The starting design is a 113-residue nanobody modelled against coenzyme PQQ synthesis protein D (PqqD) from Pleurocapsales. Its CDR1 loop lies along a target strand, with CDR3 alongside.

Target sequence: MLQQVLVSYQVSSEQLHSEVGSEAVILDLKSGVYFGLNETGNQIWQWLQEPKTESEIIDLVLAEYDVTPEQGAIDVKNLLQEMLEAGIIEIAK

Starting design: EVQLVESGGGVVQPGGSLRLSCVASRIVIRFIDMAWYRQTPGNQRDWLATISSGGSAKYADSVKGRFTVSRDNAKNTVYLQMNSLRPEDTALYYCRDELIGYWGQGTLVTVSS

Backbone model:
């Protein structure tokens, strides 16, 4: 609970972003590896140009997409963890 | 450079089974839809199956019920389980990333009577 309130996310440094329709491809310059993002993932990646907490991302998703608050929170939590594990976002200071 | 490498092709009798693998390098497929196609000489590549990033699958009518697509994101790999194989399934099988559009080099499946 307390740790989650303190955690903000942001996009990782040294990446190139290219849109393919509403989706995106990220090239991580450190590893030379490509990451694909679907439409929602691309939108969240773009919002994370500035540090944001999980709660702030959930609020943005609920405002932009037609999902229930419960499902939106689950989807965002899972997606942020997947993006963090892939290294395309990081925990901000 | 991105590479998709198919394997698991071979010669099998009608009614037999094969499992194809597609290992991706230099592209993380976790968030990408992946697909399988096949091609016989003189013809276009025919779509067979798509597996979404979330694990949902769709199939062409010609393979529905016989083929199963799956993925293992930890291994950056997609699979095609082919059962009840028929001589008309003889083809070069390709995987494809459905975002950027890279193709593998293909793996040959021969179903001989």
């Amino acid at each position: 609970m307390l740790q989650q309130v303190l955690v903000s996310y942001q996009v990782s440094s040294e990446q190139l972003h290219s849109e393919v329709g509403s989706e995106a491809v990220i090239l991580d310059l450190k590893s030379g590896v490509y990451f694909g993002l679907n439409e929602t993932g691309n939108q969240i990646w773009q919002w994370l140009q500035e540090p944001k907490t999980e709660s702030e991302i959930i609020d943005l998703v609920l405002a932009e997409y037609d999902v229930t608050p419960e499902q939106g929170a689950i989807d965002v939590k899972n997606l942020l963890q997947e993006m963090l594990e892939a290294g395309i976002i990081e925990i901000a200071k | 450079e991105v590479q998709l490498v198919e394997s698991g092709g071979g010669v099998v009798q009608p009614g037999g089974s094969l499992r194809l693998s597609c290992v991706a390098s230099r592209i993380v497929i976790r968030f990408i839809d992946m697909a399988w196609y096949r091609q016989t000489p003189g013809n276009q590549r025919d779509w067979l199956a798509t597996i979404s990033s979330g694990g949902s699958a769709k199939y062409a009518d010609s393979v529905k019920g016989r083929f199963t697509v799956s993925r293992d994101n930890a291994k950056n790999t997609v699979y095609l389980q082919m059962n009840s194989l028929r001589p008309e399934d003889t083809a070069l099988y390709y995987c494809r990333d459905e975002l950027i559009g890279y193709w593998g080099q293909g793996t040959l499946v021969t179903v001989s009577s």

All structures and binding outcomes here are computer predictions, not measurements. Numbering is sequential along each chain rather than by an antibody scheme, and residues belong to the binder unless marked as the target's.

In CDR1, R26 and V28 form backbone hydrogen bonds with target Y34, and R26 also bonds to the backbone of target S31. V28 rests against target F35, R30 against target E82, F31 against target L37 and L79, and I32 against target G36. I27 and framework residue V2 both touch target Y34. In CDR3, L99 meets target V20 and V25, while I100 meets target V25 and Y34. Each trial is compared with the parent sequence, the best design so far.

Does I32L+L99I improve binding to the target? No, predicted binding is worse, and the starting design remains the parent sequence. The swaps only move a side-chain branch, beside target G36 and beside target V20 and V25, yet the variant has no reliable pose. Shape may therefore matter as well as hydrophobicity, though neither mutation can be blamed alone.

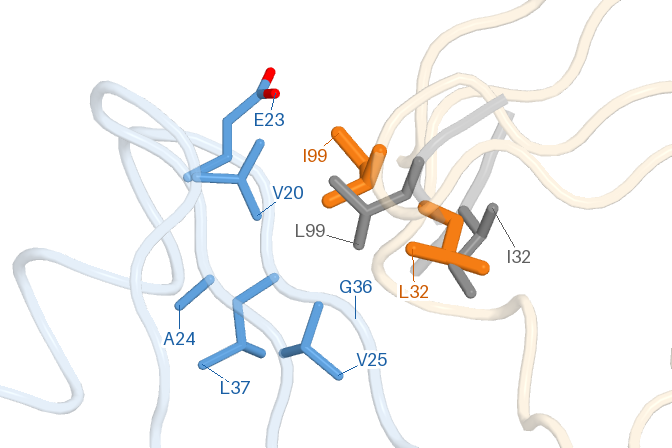
L99I and I32L near target V20, V25 and G36, with old side chains gray, new ones orange and target residues blue. Throughout, dashed lines are the polar contacts of just the one model drawn; the description keeps to bonds found in a majority of the models.

What verdict would you give R30K+E98D+L99V+I100M? Favourable: predicted binding goes up, and this becomes the parent sequence. K30 keeps the contact with target E82. The smaller V99 touches target E23 as well as V20 and V25, while M100 keeps target V25 but leaves Y34. D98 sits near the like-charged target E23, whereas E98 had no steady partner.

Elsewhere, R26 loses its bond to target S31, but V28 and F31 gain backbone hydrogen bonds to target G36 and N38 respectively, and F31 reaches target A86. This longer backbone pairing may explain the gain, which belongs to the mutations as a group.

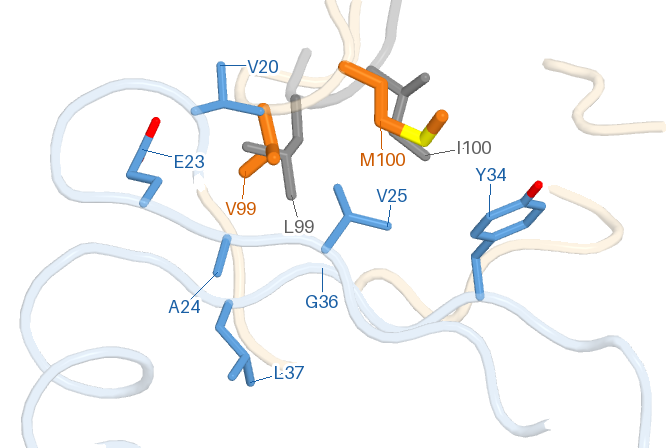
L99V and I100M near target V20, E23, V25 and Y34.

If I32M+S53R were made, would binding suffer? Yes, it is predicted to suffer greatly. In the parent sequence, I32 lies against target G36 and L37, and S53 in CDR2 hydrogen-bonds to target N38. Longer side chains could crowd this stretch, but the variant cannot be placed well enough to tell.

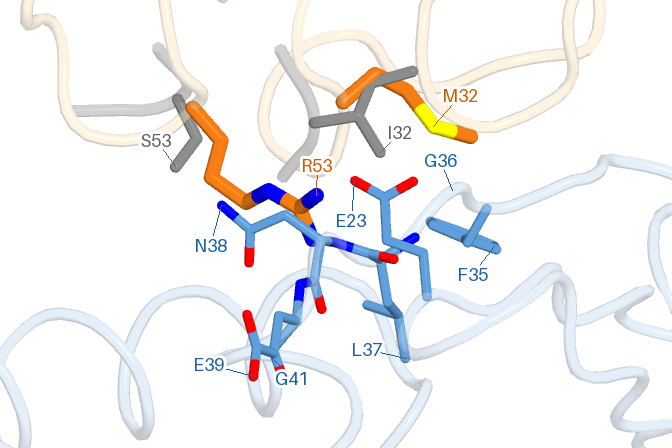
I32M and S53R laid onto the parent's pose, near target G36, L37 and N38.

What does V28T+K30M do to affinity? It lowers predicted affinity sharply. Threonine puts a hydroxyl where valine meets the ring of target F35, and methionine removes the positive charge beside target E82. Either could be costly, and no dependable pose emerges to separate them.

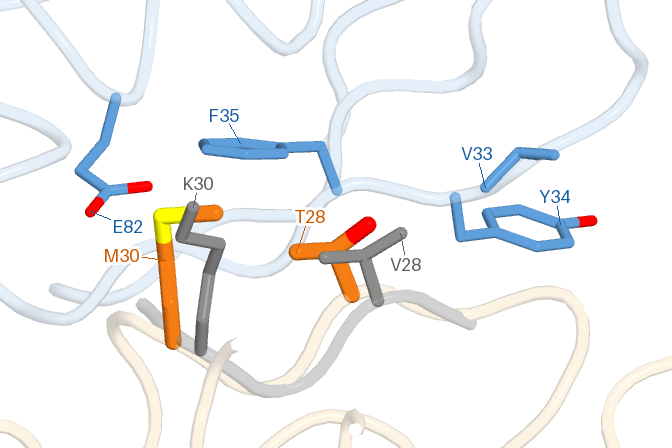
V28T and K30M near target Y34, F35 and E82.

Does V28D+I32Q help or harm binding? It harms predicted binding severely. V28 and I32 offer nonpolar surfaces to target F35, G36 and L37. The new contacts are uncertain, but burying a charge and an amide there would probably sacrifice their favourable interactions with water.

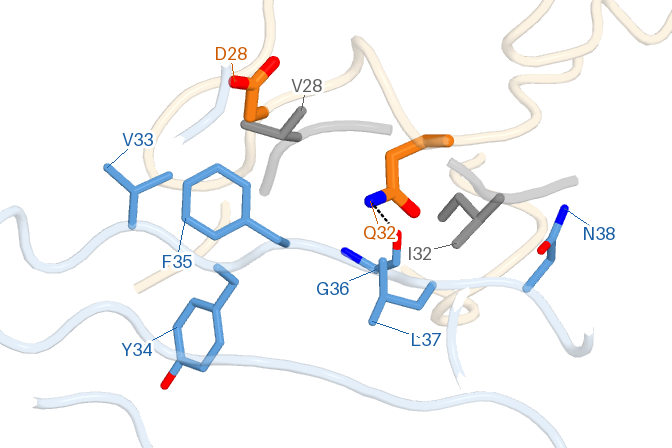
V28D and I32Q near target F35, G36 and L37.

Does V28I+F31W hurt binding? Yes, the predicted loss is large. In the parent sequence, F31 occupies a pocket formed by target L37, L79, E82, M83, A86 and I88, while V28 pairs with the target strand. Both replacements are hydrophobic but bigger, and the lack of a settled pose suggests that at least one site has little spare room.

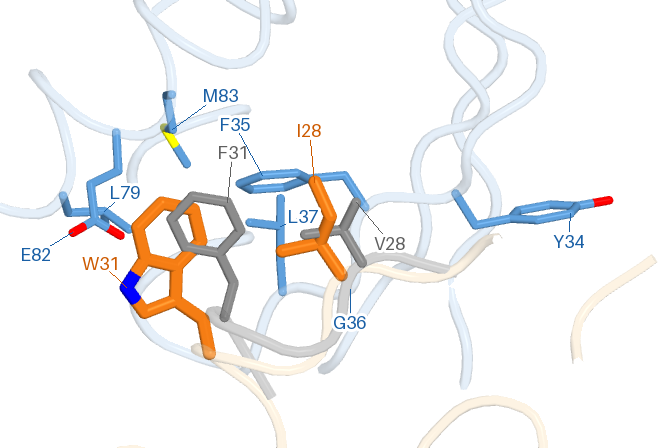
F31W and V28I near target F35, L37, L79 and M83.

Does R26K+F31I improve binding? No, computed binding is far worse, with no clear placement. Lysine keeps the charge of R26 and could preserve its backbone bond to target Y34. Isoleucine cannot reproduce the flat ring of F31 in the pocket, which makes it the likelier cause, although this trial does not isolate it.

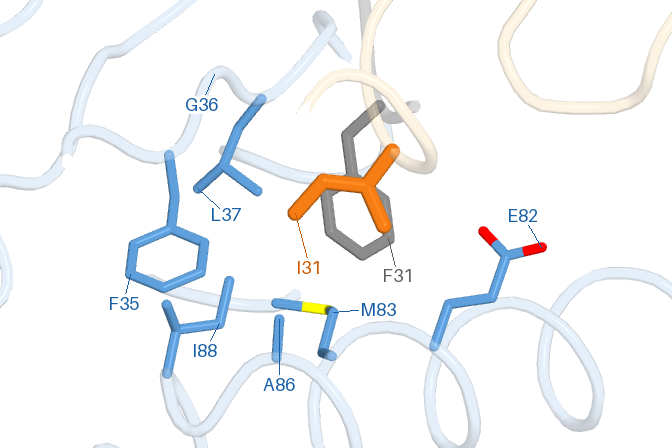
F31I near target L37, M83, A86 and I88.

What verdict does I27M+S53D earn? Favourable: predicted binding rises, and both mutations are carried forward. M27 touches target Y34 as isoleucine did, and D53 retains the hydrogen bond to target N38. Flexible methionine may fit the ring better, or aspartate may accept a stronger bond, but the unchanged partners leave the gain unexplained.

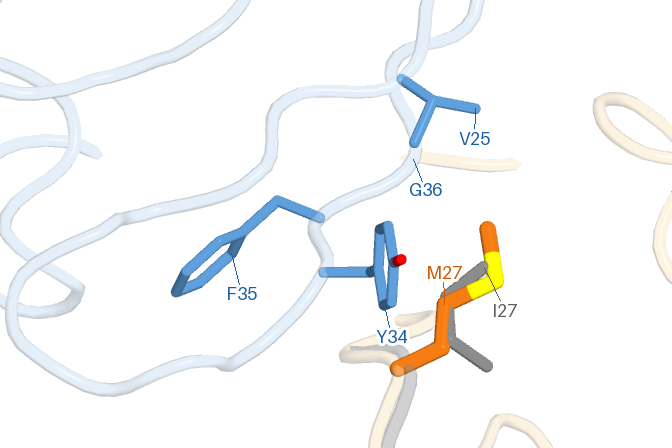
I27M near target V25, Y34 and F35.

Would binding suffer with M27I+V28T? Yes, it is predicted to fall steeply, and the pose becomes uncertain. Isoleucine has already been tolerated against target Y34, whereas V28T now appears in two large losses. This suggests that position 28 needs a nonpolar surface against target F35.

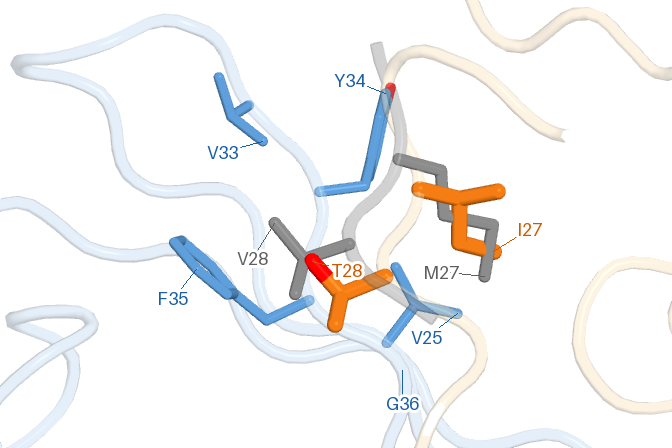
V28T and M27I near target V25, Y34 and F35.

What does F31V+I32F do to affinity? It greatly lowers modelled affinity. The pair takes a ring out of the pocket and adds one where I32 lies close to target G36 and L37. Underfilling one site and crowding the next is a plausible reading, though there is no trustworthy pose to confirm it.

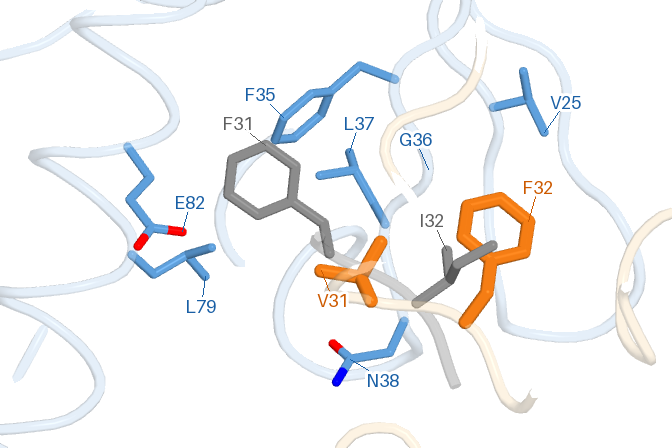
F31V and I32F near target G36, L37 and L79.

Is R26D+I32G a help or a harm? A considerable harm, by prediction. In the parent sequence, R26 bonds to the backbone of target G32 and Y34, and I32 covers target G36 and L37. Aspartate reverses a charge, while glycine removes a side chain and may loosen the loop. Either might explain why the variant finds no definite position.

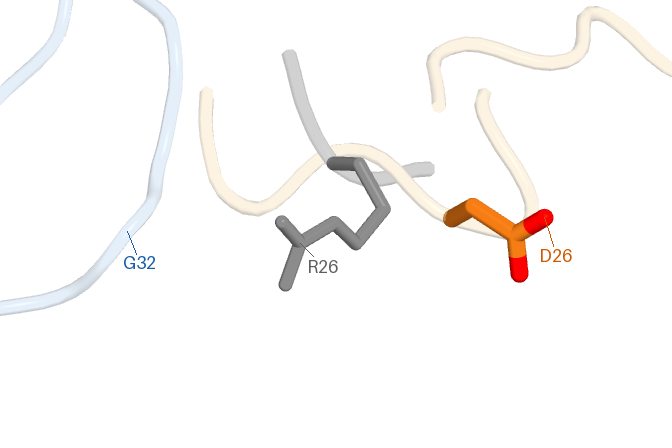
R26D laid onto the parent's pose, near target G32.

Does D53S+V99L hurt binding? Yes, predicted binding drops a long way, and no reliable pose remains. D53 bonds to target N38, and V99 touches target V20 and E23. Both mutations restore starting residues, so the size of the loss is hard to explain from contacts. Their effect may depend on the surrounding sequence.

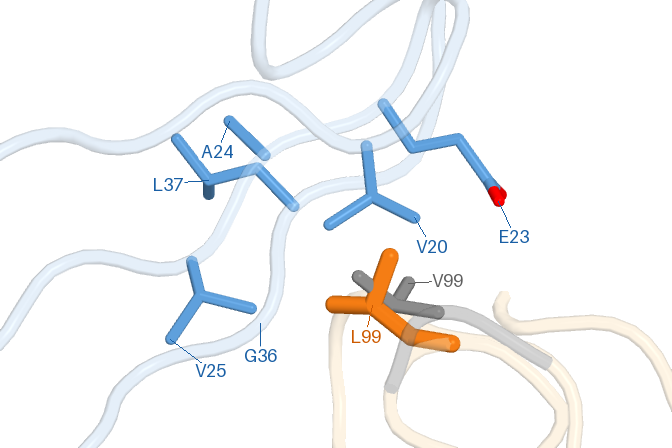
V99L near target V20, E23 and V25.

Does R26K+I32L improve binding? Yes, predicted binding is far better, and this becomes the parent sequence. K26 keeps the backbone bond to target Y34 but loses the bond to target G32. L32 covers target G36 and L37 as before. Nearby, M27 gains target V25 and F35, and D33 gains a hydrogen bond to target N38, while F31 leaves target F35 and M100 leaves target V25.

CDR1 seems to settle into a better fit. Each mutation appeared earlier in a losing pair, so a poor combined result need not rule out its members.

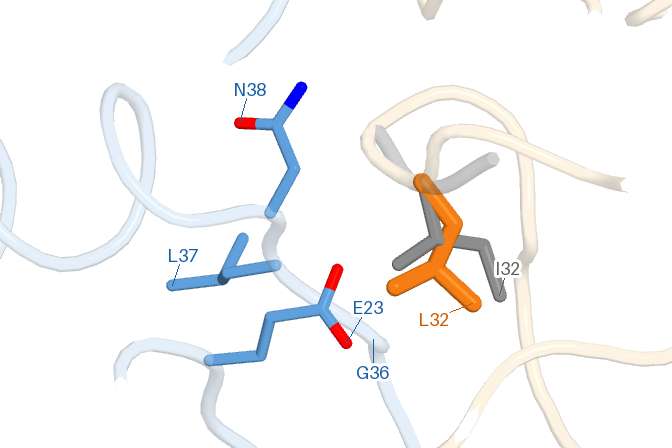
I32L near target G36, L37 and N38.

What verdict would you give L32V+D97G? Strongly unfavourable: computed binding goes down. The shorter V32 keeps target G36 but no longer reaches target L37. Glycine at CDR3 position 97 removes a negative charge near target E23 and makes no lasting contact. Any electrostatic relief is apparently outweighed by lost packing, a looser CDR3, or both.

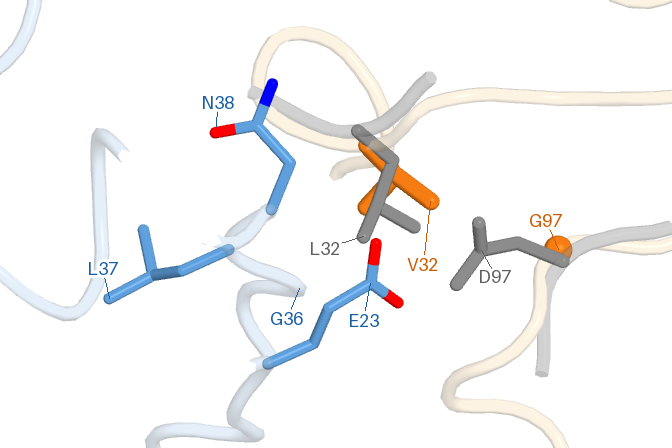
L32V and D97G near target E23, G36 and L37.

If F31L+L32G+D53N+D98K were made, would binding suffer? Yes, heavily, according to the prediction. K98 could in principle attract target E23, and N53 could still bond to target N38. However, the pocket loses its aromatic ring, and target G36 and L37 lose their leucine partner. Those losses may dominate, but the pose is too uncertain to assign blame.

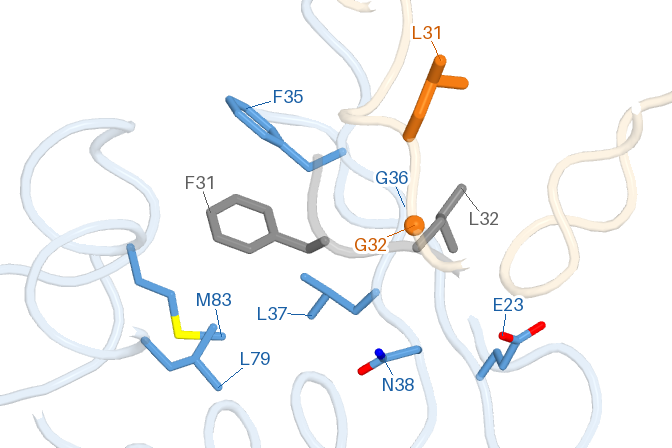
F31L and L32G laid onto the parent's pose, near target G36, L37, L79 and M83.

What does L32W+D98G do to affinity? It lowers predicted affinity sharply, leaving no convincing pose. Tryptophan is probably too bulky for the space by target G36 and L37, and glycine may unsettle CDR3. Once again, removing a like charge near target E23 fails to rescue a variant that gives up L32.

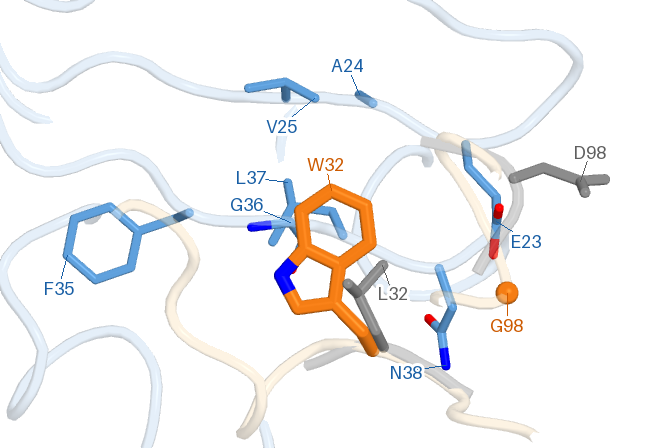
L32W and D98G laid onto the parent's pose, near target E23, G36 and L37.

The best design carries R26K+I27M+R30K+I32L+S53D+E98D+L99V+I100M. It is predicted to bind far better than the start, with a confidently modelled interface.

Final design: EVQLVESGGGVVQPGGSLRLSCVASKMVIKFLDMAWYRQTPGNQRDWLATISDGGSAKYADSVKGRFTVSRDNAKNTVYLQMNSLRPEDTALYYCRDDVMGYWGQGTLVTVSS

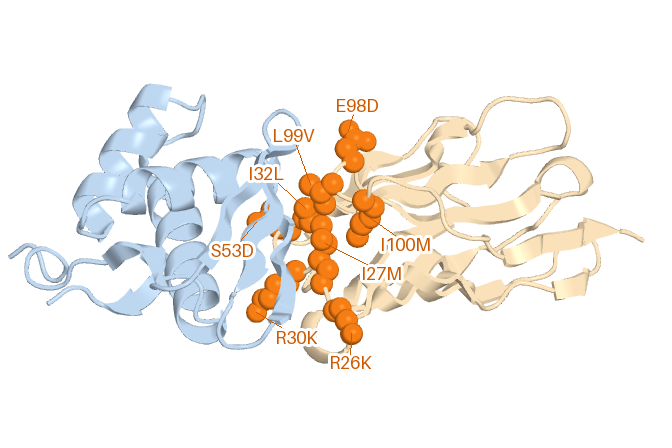
The final complex, with the target pale blue, the binder pale orange and side chains that differ from the start as orange spheres.

Against this target, the predictions favour a CDR1 whose backbone pairs with target Y34, G36 and N38 through positions 26, 28 and 31. Its core side chains are hydrophobic and closely sized: a small valine at 28 against target F35, phenylalanine at 31 in the pocket between strand and helix, and leucine at 32 over target G36 and L37. M27 extends this surface across target V25, Y34 and F35.

Around that core, the favoured design has lysine at 26, a salt bridge from K30 to target E82, hydrogen bonds from D33 and D53 to target N38, and a compact V99 against target V20, E23 and V25. D97 and D98 are tolerated near target E23 despite their charge.

The predictions argue against polar or larger residues at 28, replacing F31, and tiny, polar or aromatic residues at 32. Because every trial combines mutations, these preferences are inferences from the overall pattern.